# Designing a minibinder for a tetratricopeptide repeat protein

The target is a tetratricopeptide repeat protein.

Target sequence: METNLNNLYLFRALDAYPYELEKAVEALNYALSYDPENAKALHLMAKICDEQLNDFNAAKDFYERALASRMDIPDLYPDYIRFLINNDAPEEAQRLIDFAKSVRGIDKAGIAIVQAQLFESLNQFSEAEKAVKEAKQLALNEGFISFADTMLSRLKRKRKVQENEKRVQEHQSKKEEEANKTNWFQNRLNSLL

Starting binder sequence: GEAEKARVFPVFVEAAGLYQDYQEAIARGASQEEIDEALRNLADFLRSGEFKDALRIMGAAGLLDLLKGPFNTLEETNKVMRPLMYAFFKFWLR

Co-folded model of the target and the binder:
Amino acid sequence: METNLNNLYLFRALDAYPYELEKAVEALNYALSYDPENAKALHLMAKICDEQLNDFNAAKDFYERALASRMDIPDLYPDYIRFLINNDAPEEAQRLIDFAKSVRGIDKAGIAIVQAQLFESLNQFSEAEKAVKEAKQLALNEGFISFADTMLSRLKRKRKVQENEKRVQEHQSKKEEEANKTNWFQNRLNSLL
Amino acid sequence: GEAEKARVFPVFVEAAGLYQDYQEAIARGASQEEIDEALRNLADFLRSGEFKDALRIMGAAGLLDLLKGPFNTLEETNKVMRPLMYAFFKFWLR
Repeated sequence: METNLNNLYLFRALDAYPYELEKAVEALNYALSYDPENAKALHLMAKICDEQLNDFNAAKDFYERALASRMDIPDLYPDYIRFLINNDAPEEAQRLIDFAKSVRGIDKAGIAIVQAQLFESLNQFSEAEKAVKEAKQLALNEGFISFADTMLSRLKRKRKVQENEKRVQEHQSKKEEEANKTNWFQNRLNSLL
Repeated sequence: GEAEKARVFPVFVEAAGLYQDYQEAIARGASQEEIDEALRNLADFLRSGEFKDALRIMGAAGLLDLLKGPFNTLEETNKVMRPLMYAFFKFWLR
């Protein structure tokens, strides 16, 4: 059961984060002592463990507890999914995306962006572009559309670099193969003389 | 494995949706009749064979006794739903 003191400690934590980390953590611990299942406090603790303490296991535990407490916190899913992406857990990230898409009231454009971020982290730039385009179709906000366009530009450049590297590699391999065949034929002709 | 996850997923999506319906009815101050119906829909689904089978597939048969507990208040319902959702996410993400 939440109290006015519990809300006060959460507001103190939000005000202190991220610049006064020790004060933020202290306030969060007080909030969690009054309500151990305070989803917003658990969410902020997860972010601190991830971003400031680099404690994967603690961050994951706080994210799991926050999600089990409240499934409908809009920022929880993108933050948790990004945490998984950044900590080399792409299969878990995809599974969380899949679940998030079926939660009623979810920010579908935001989930499409984190889907794109997952594809980008896997160097699947064409799939990332498709996901950003889906997010743009869902968006009503000019700032979001501008962000998505910037992301698309980056992804297109990465895809073209990847395609060029493949073409250069294939050309070099073909040149080496043709050179080896020519050398083989020349050596055989020379040995006949 | 992945076959087990594919079988459990739609069951927990439905449970989550019914839980959200109940929570949203309370939050918007819906009539007591509407709140009671949302809770009944959730409780009926949690006690269904389909949901119990999902718990067994997850290896969470130890949670079946939670489904017998009272579902008369939001606090009682949260005490049942939070362990179930926690177990589901541990299963789903591994």

Every structure and binding outcome described here is a computational prediction, not a measurement.

## Round 1

What does aspartate in place of Pro83 do in the binder's fifth helix?

It scores above the starting sequence and gives the new working design. Neither residue makes lasting contact with the target, and binder Leu93 loses its contact with target Tyr80, so the interface does not explain the gain. Proline often strains helices, and its removal may help this one.

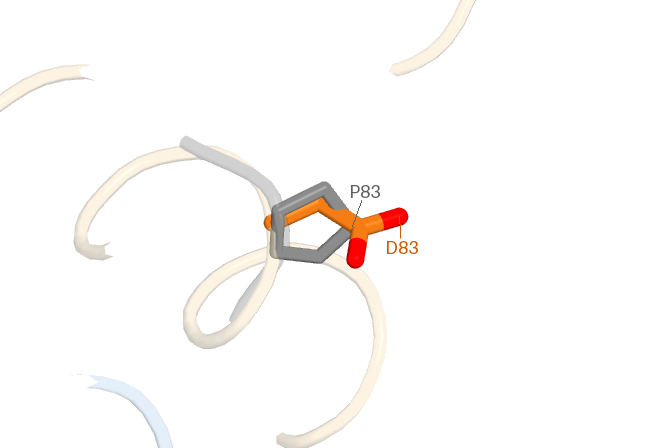
Aspartate (orange) in place of Pro83 (gray), with no target residue (blue in close-ups) near enough to draw. Only one of the repeated predictions is pictured each time, with dashes for its possible hydrogen bonds; the description keeps to bonds found in a majority of the models.

## Round 2

How does tyrosine in place of Trp92 fare at the end of that helix?

Computed binding goes up, and the mutation is kept. Tyrosine still rests against target Arg95, though without tryptophan's hydrogen bond to its backbone. Among other shifts, binder Met85 now reaches target Phe99. The smaller ring may let the helix settle more comfortably.

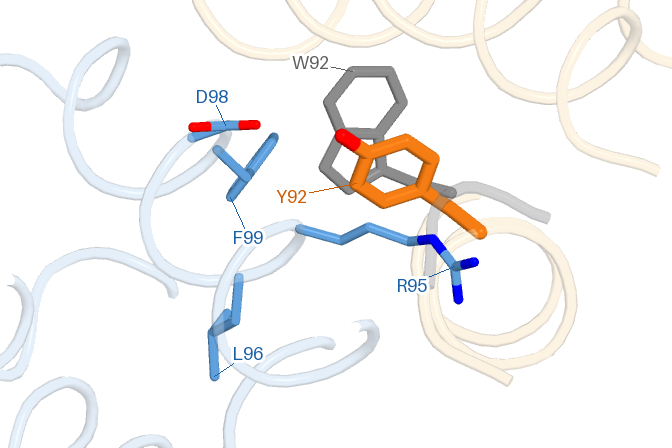
Tyrosine in place of Trp92, with target Arg95, Leu96, Asp98 and Phe99.

## Round 3

What follows from glutamate in place of Gly62, in the binder's fourth helix?

Computed binding holds steady, so the working design keeps glycine. Neither residue engages the target, which probably leaves the added charge with little to influence.

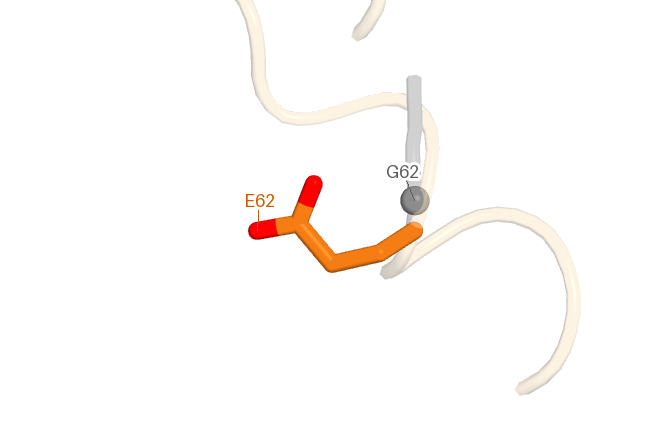
Glutamate in place of Gly62, with no target residue close enough to show.

## Round 4

What about serine in place of Arg82, in the binder's fifth helix?

The variant scores about level with the working design and is set aside. Arginine lies against target Glu37 and Ser69, whereas serine hydrogen-bonds to Glu37. That glutamate also gains a salt bridge with binder Lys79 but comes near the negative binder Asp83, so gains and losses may cancel.

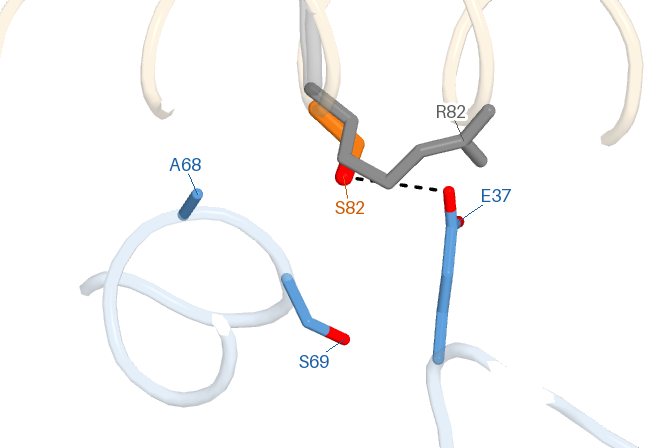
Serine in place of Arg82, with target Glu37, Ala68 and Ser69.

## Round 5

How does the binder respond to tryptophan in place of Glu24, in its first helix?

The mutation is computed to be neutral and is not kept. The salt bridge to target Arg104 disappears, and tryptophan finds no lasting partner. That bridge seems dispensable, perhaps because binder Asp21 pairs with the same arginine.

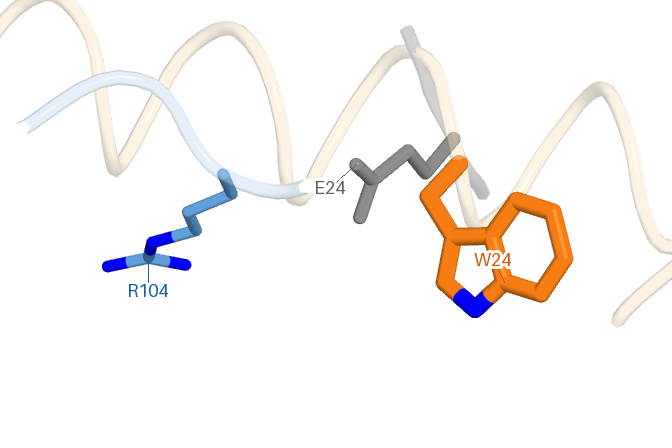
Tryptophan in place of Glu24, with target Arg104.

## Round 6

What happens with tryptophan in place of Phe9, earlier in the same helix?

Computed binding goes down sharply, and phenylalanine stays. Its ring sits against target Asp98 and Phe99, while tryptophan only grazes these and Ser102. Binder Met85 also loses target Phe99, and binder Glu24 its salt bridge with target Arg104. The larger ring probably fits poorly and disturbs the wider interface.

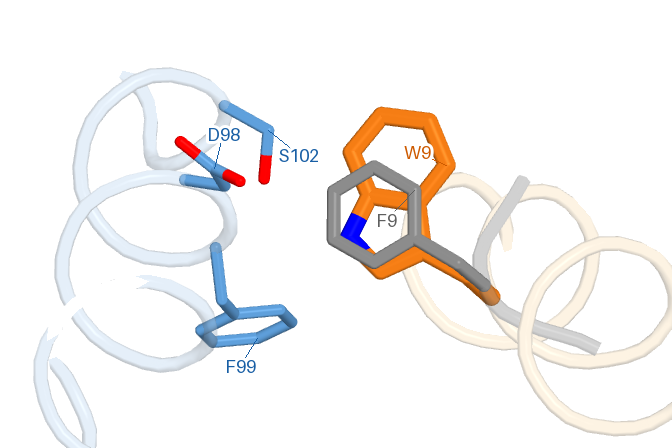
Tryptophan in place of Phe9, with target Asp98, Phe99 and Ser102.

## Round 7

How does glutamate in place of Ile57 fare in the binder's third helix?

It scores about the same as the working design, which retains isoleucine. Exchanging a hydrophobic side chain for a charged one is chemically drastic, but neither has a steady hold on the target.

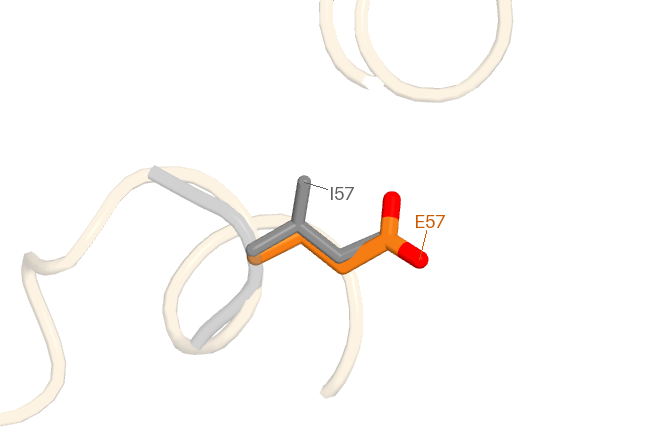
Glutamate in place of Ile57, with no target residue near enough to draw.

## Round 8

What does asparagine in place of the binder's Arg82 do?

Computed binding barely moves, and arginine remains. Asparagine hydrogen-bonds to target Glu37 and touches Ala68, giving up arginine's contact with Ser69. As with serine, a shorter polar side chain that reaches Glu37 appears sufficient.

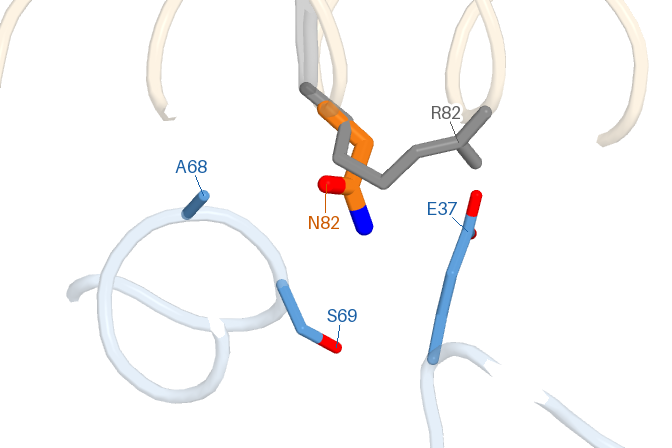
Asparagine in place of Arg82, with target Glu37, Ala68 and Ser69.

## Round 9

What comes of leucine in place of Phe89, in the binder's fifth helix?

This mutation is computed to be neutral and is left behind. Leucine keeps the contacts with target Leu67 and Ala68, and trades Phe99 for Glu64. Hydrophobic bulk may matter more here than an aromatic ring.

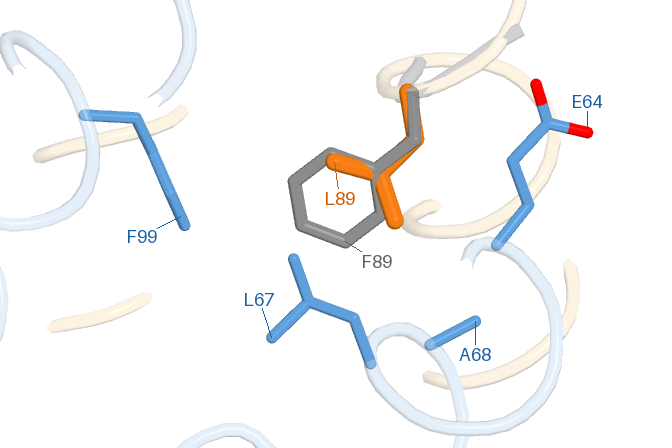
Leucine in place of Phe89, with target Glu64, Leu67, Ala68 and Phe99.

## Round 10

What happens at the binder's C-terminal end with phenylalanine in place of Tyr92 and serine in place of Arg94?

The pair is computed to be favorable, and both enter the working design. Phenylalanine stays against target Arg95, and the backbones of both new residues hydrogen-bond to it. Removing binder Arg94 sacrifices a salt bridge with target Glu64 but takes a positive charge away from target Lys60, which now hydrogen-bonds to the backbone of binder Leu93. In turn, Leu93 lets go of target Arg95.

Reduced repulsion and the rearranged backbone bonds could explain the gain, though neither mutation can be credited alone.

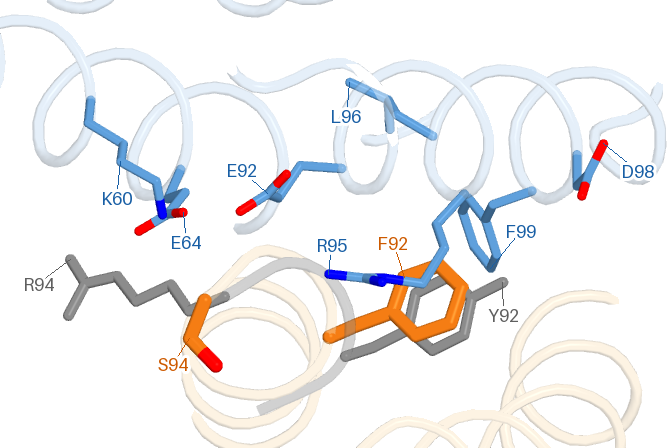
Phenylalanine in place of Tyr92 and serine in place of Arg94, with target residues including Lys60, Glu64 and Arg95.

## Round 11

How do arginine in place of Tyr86 and isoleucine in place of Phe88 fare in the binder's fifth helix?

Together they score far below the working design, and both are dropped. Tyrosine hydrogen-bonds to target Asp61 and lies along Glu64 and Arg65. Arginine forms a salt bridge with Asp61 but brings its positive charge close to Arg65. Isoleucine, meanwhile, loses phenylalanine's contact with target Phe99. Repulsion, lost aromatic packing or both could be responsible.

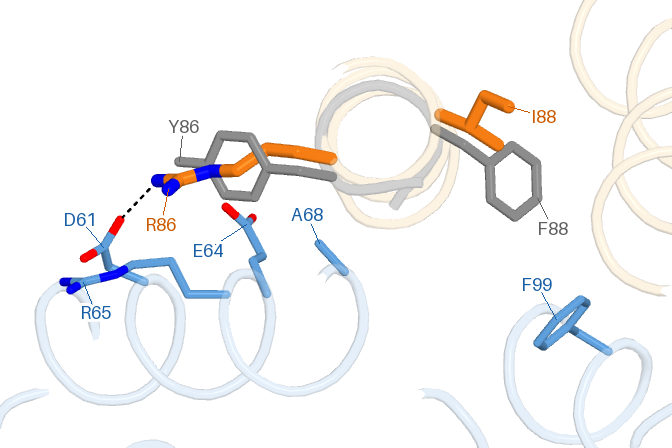
Arginine in place of Tyr86 and isoleucine in place of Phe88, with target residues including Asp61, Arg65 and Phe99.

## Round 12

What does serine in place of Arg82 do in the current working design?

Again computed binding is essentially unchanged, and serine is not adopted. The binder's arginine now has a salt bridge with target Glu37 and touches Ala68 and Ser69, yet serine's hydrogen bond to Glu37 seems to serve equally well.

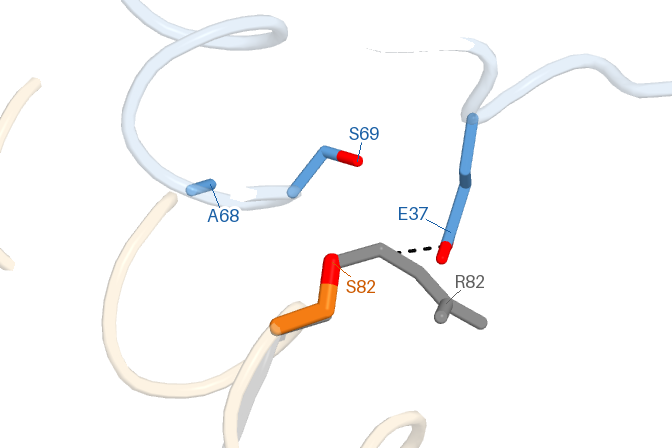
Serine in place of Arg82, alongside target Glu37, Ala68 and Ser69.

## Round 13

What about leucine in place of Phe12 and isoleucine in place of Leu93, in the binder's first and fifth helices?

Computed binding goes down, so neither is kept. Leu12 settles against target Phe99, which phenylalanine only brushes. Ile93 retains the backbone hydrogen bond to target Lys60 and the contacts with target Tyr80, Glu92 and Leu96, adding Leu84. These contacts do not account for the decline. Isoleucine's branching near the backbone may suit the helix less well, but either mutation could be the cause.

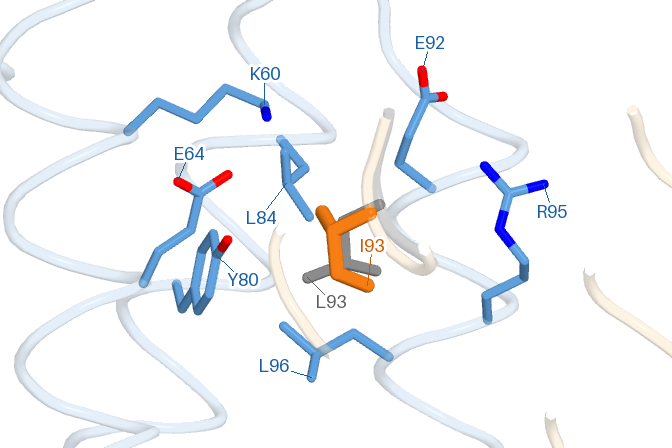
Isoleucine in place of Leu93, with target residues including Lys60, Tyr80, Leu84, Glu92 and Leu96.

## Round 14

How does the binder respond to glutamine in place of Tyr86?

The mutation is computed to be unfavorable, and tyrosine stays. Glutamine touches target Ala68 but loses the hydrogen bond to Asp61 and the packing along Glu64 and Arg65. Tyrosine probably suits this site because it combines a broad ring with a far-reaching hydroxyl, which neither glutamine nor arginine offers.

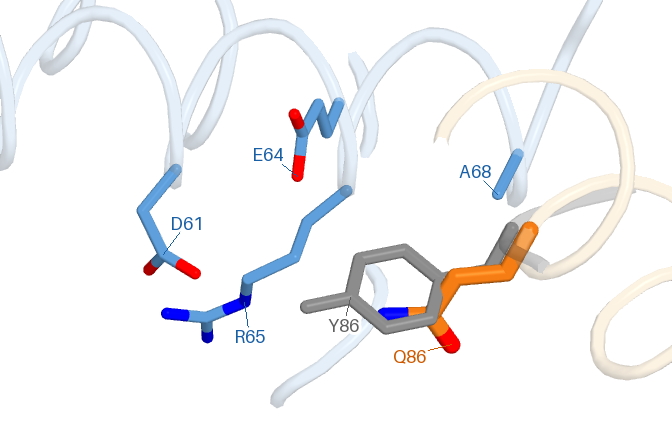
Glutamine in place of Tyr86, with target Asp61, Glu64, Arg65 and Ala68.

## Round 15

What follows from methionine in place of Val13, in the binder's first helix?

The variant scores far below the working design and is discarded. Both side chains contact target Phe99 and Ser102, but binder Gln20 now loses target Met71 and its hydrogen bond to the backbone of target Arg104. The longer methionine may nudge the helix away from those loop residues.

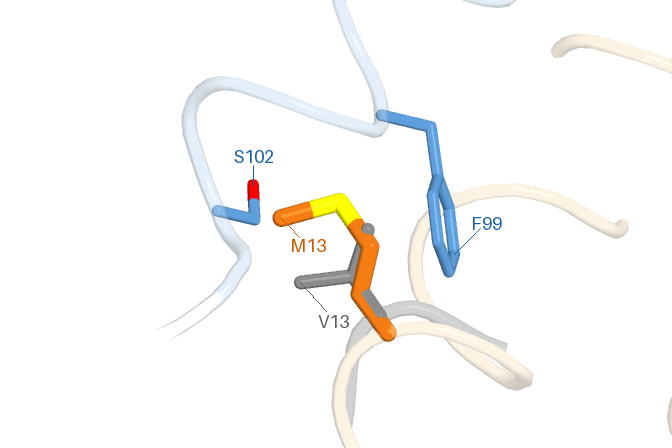
Methionine in place of Val13, with target Phe99 and Ser102.

## Round 16

What does aspartate in place of Glu2 do near the binder's N-terminus?

Computed binding stays about where it is, and the working design keeps glutamate. Either residue forms a salt bridge with target Arg95, suggesting that this pairing tolerates a shorter side chain.

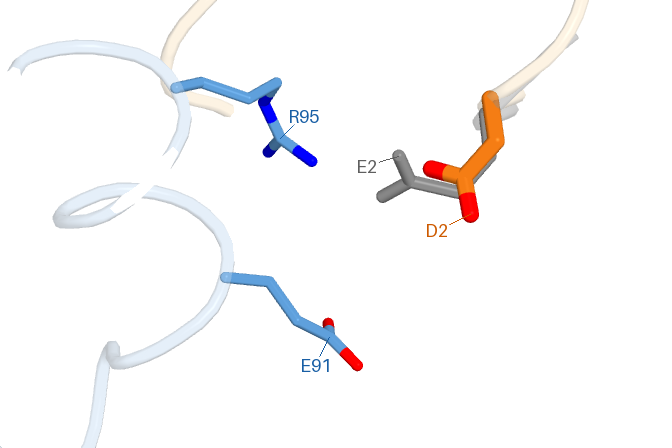
Aspartate in place of Glu2, with target Glu91 and Arg95.

## Round 17

How does tyrosine in place of Gln20 fare in the binder's first helix?

It scores below the working design and is not carried forward. Tyrosine still touches target Arg104 but lacks glutamine's hydrogen bond to that residue's backbone and its contact with target Met71. Arg104 also loses its bonds with binder Gly17 and Glu24. The rigid ring seems to disrupt a polar network that the flexible amide fits.

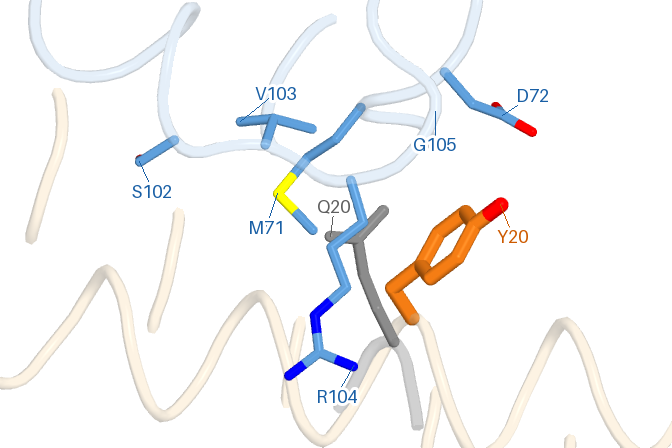
Tyrosine in place of Gln20, with target residues including Met71 and Arg104.

## The final design

The best design comes from round 10 and scores far above the start. It carries aspartate in place of Pro83, phenylalanine in place of Trp92 and serine in place of Arg94.

Final binder sequence: GEAEKARVFPVFVEAAGLYQDYQEAIARGASQEEIDEALRNLADFLRSGEFKDALRIMGAAGLLDLLKGPFNTLEETNKVMRDLMYAFFKFFLS

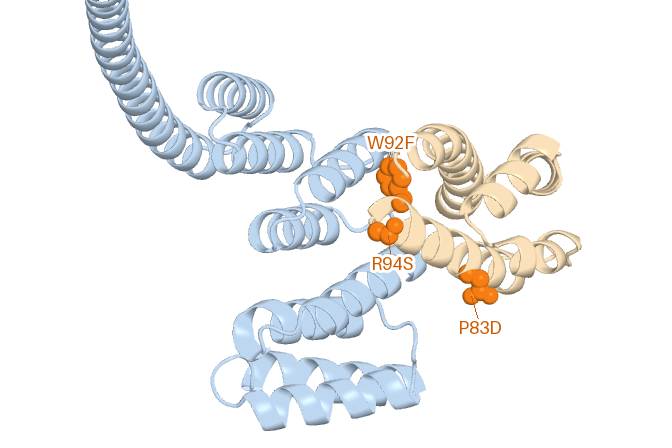
The final complex, with the target pale blue, the binder pale orange and side chains that differ from the start as orange spheres.

## What this target wants from a binder

The binder's first and fifth helices carry the predicted interface. In the first, the predictions favor Phe9 and a compact Val13 against target Phe99, with a flexible, polar Gln20 reaching target Met71 and Arg104. Acidic residues at binder positions 2 and 21 pair with target Arg95 and Arg104, respectively.

In the fifth helix, they favor Tyr86 beside target Asp61, a hydrophobic residue at 89, and aspartate over proline at 83. Binder Met85, Phe88 and Leu93 add hydrophobic packing, though none is tested alone. At the chain's end, they favor a ring smaller than tryptophan's at 92, best as phenylalanine paired with an uncharged Ser94.

Binder positions 24, 57, 62 and 82 tolerate the substitutions tried. The predictions argue against bulkier residues at 9, 13 and 20, against giving up Tyr86, and against combining Leu12 with Ile93.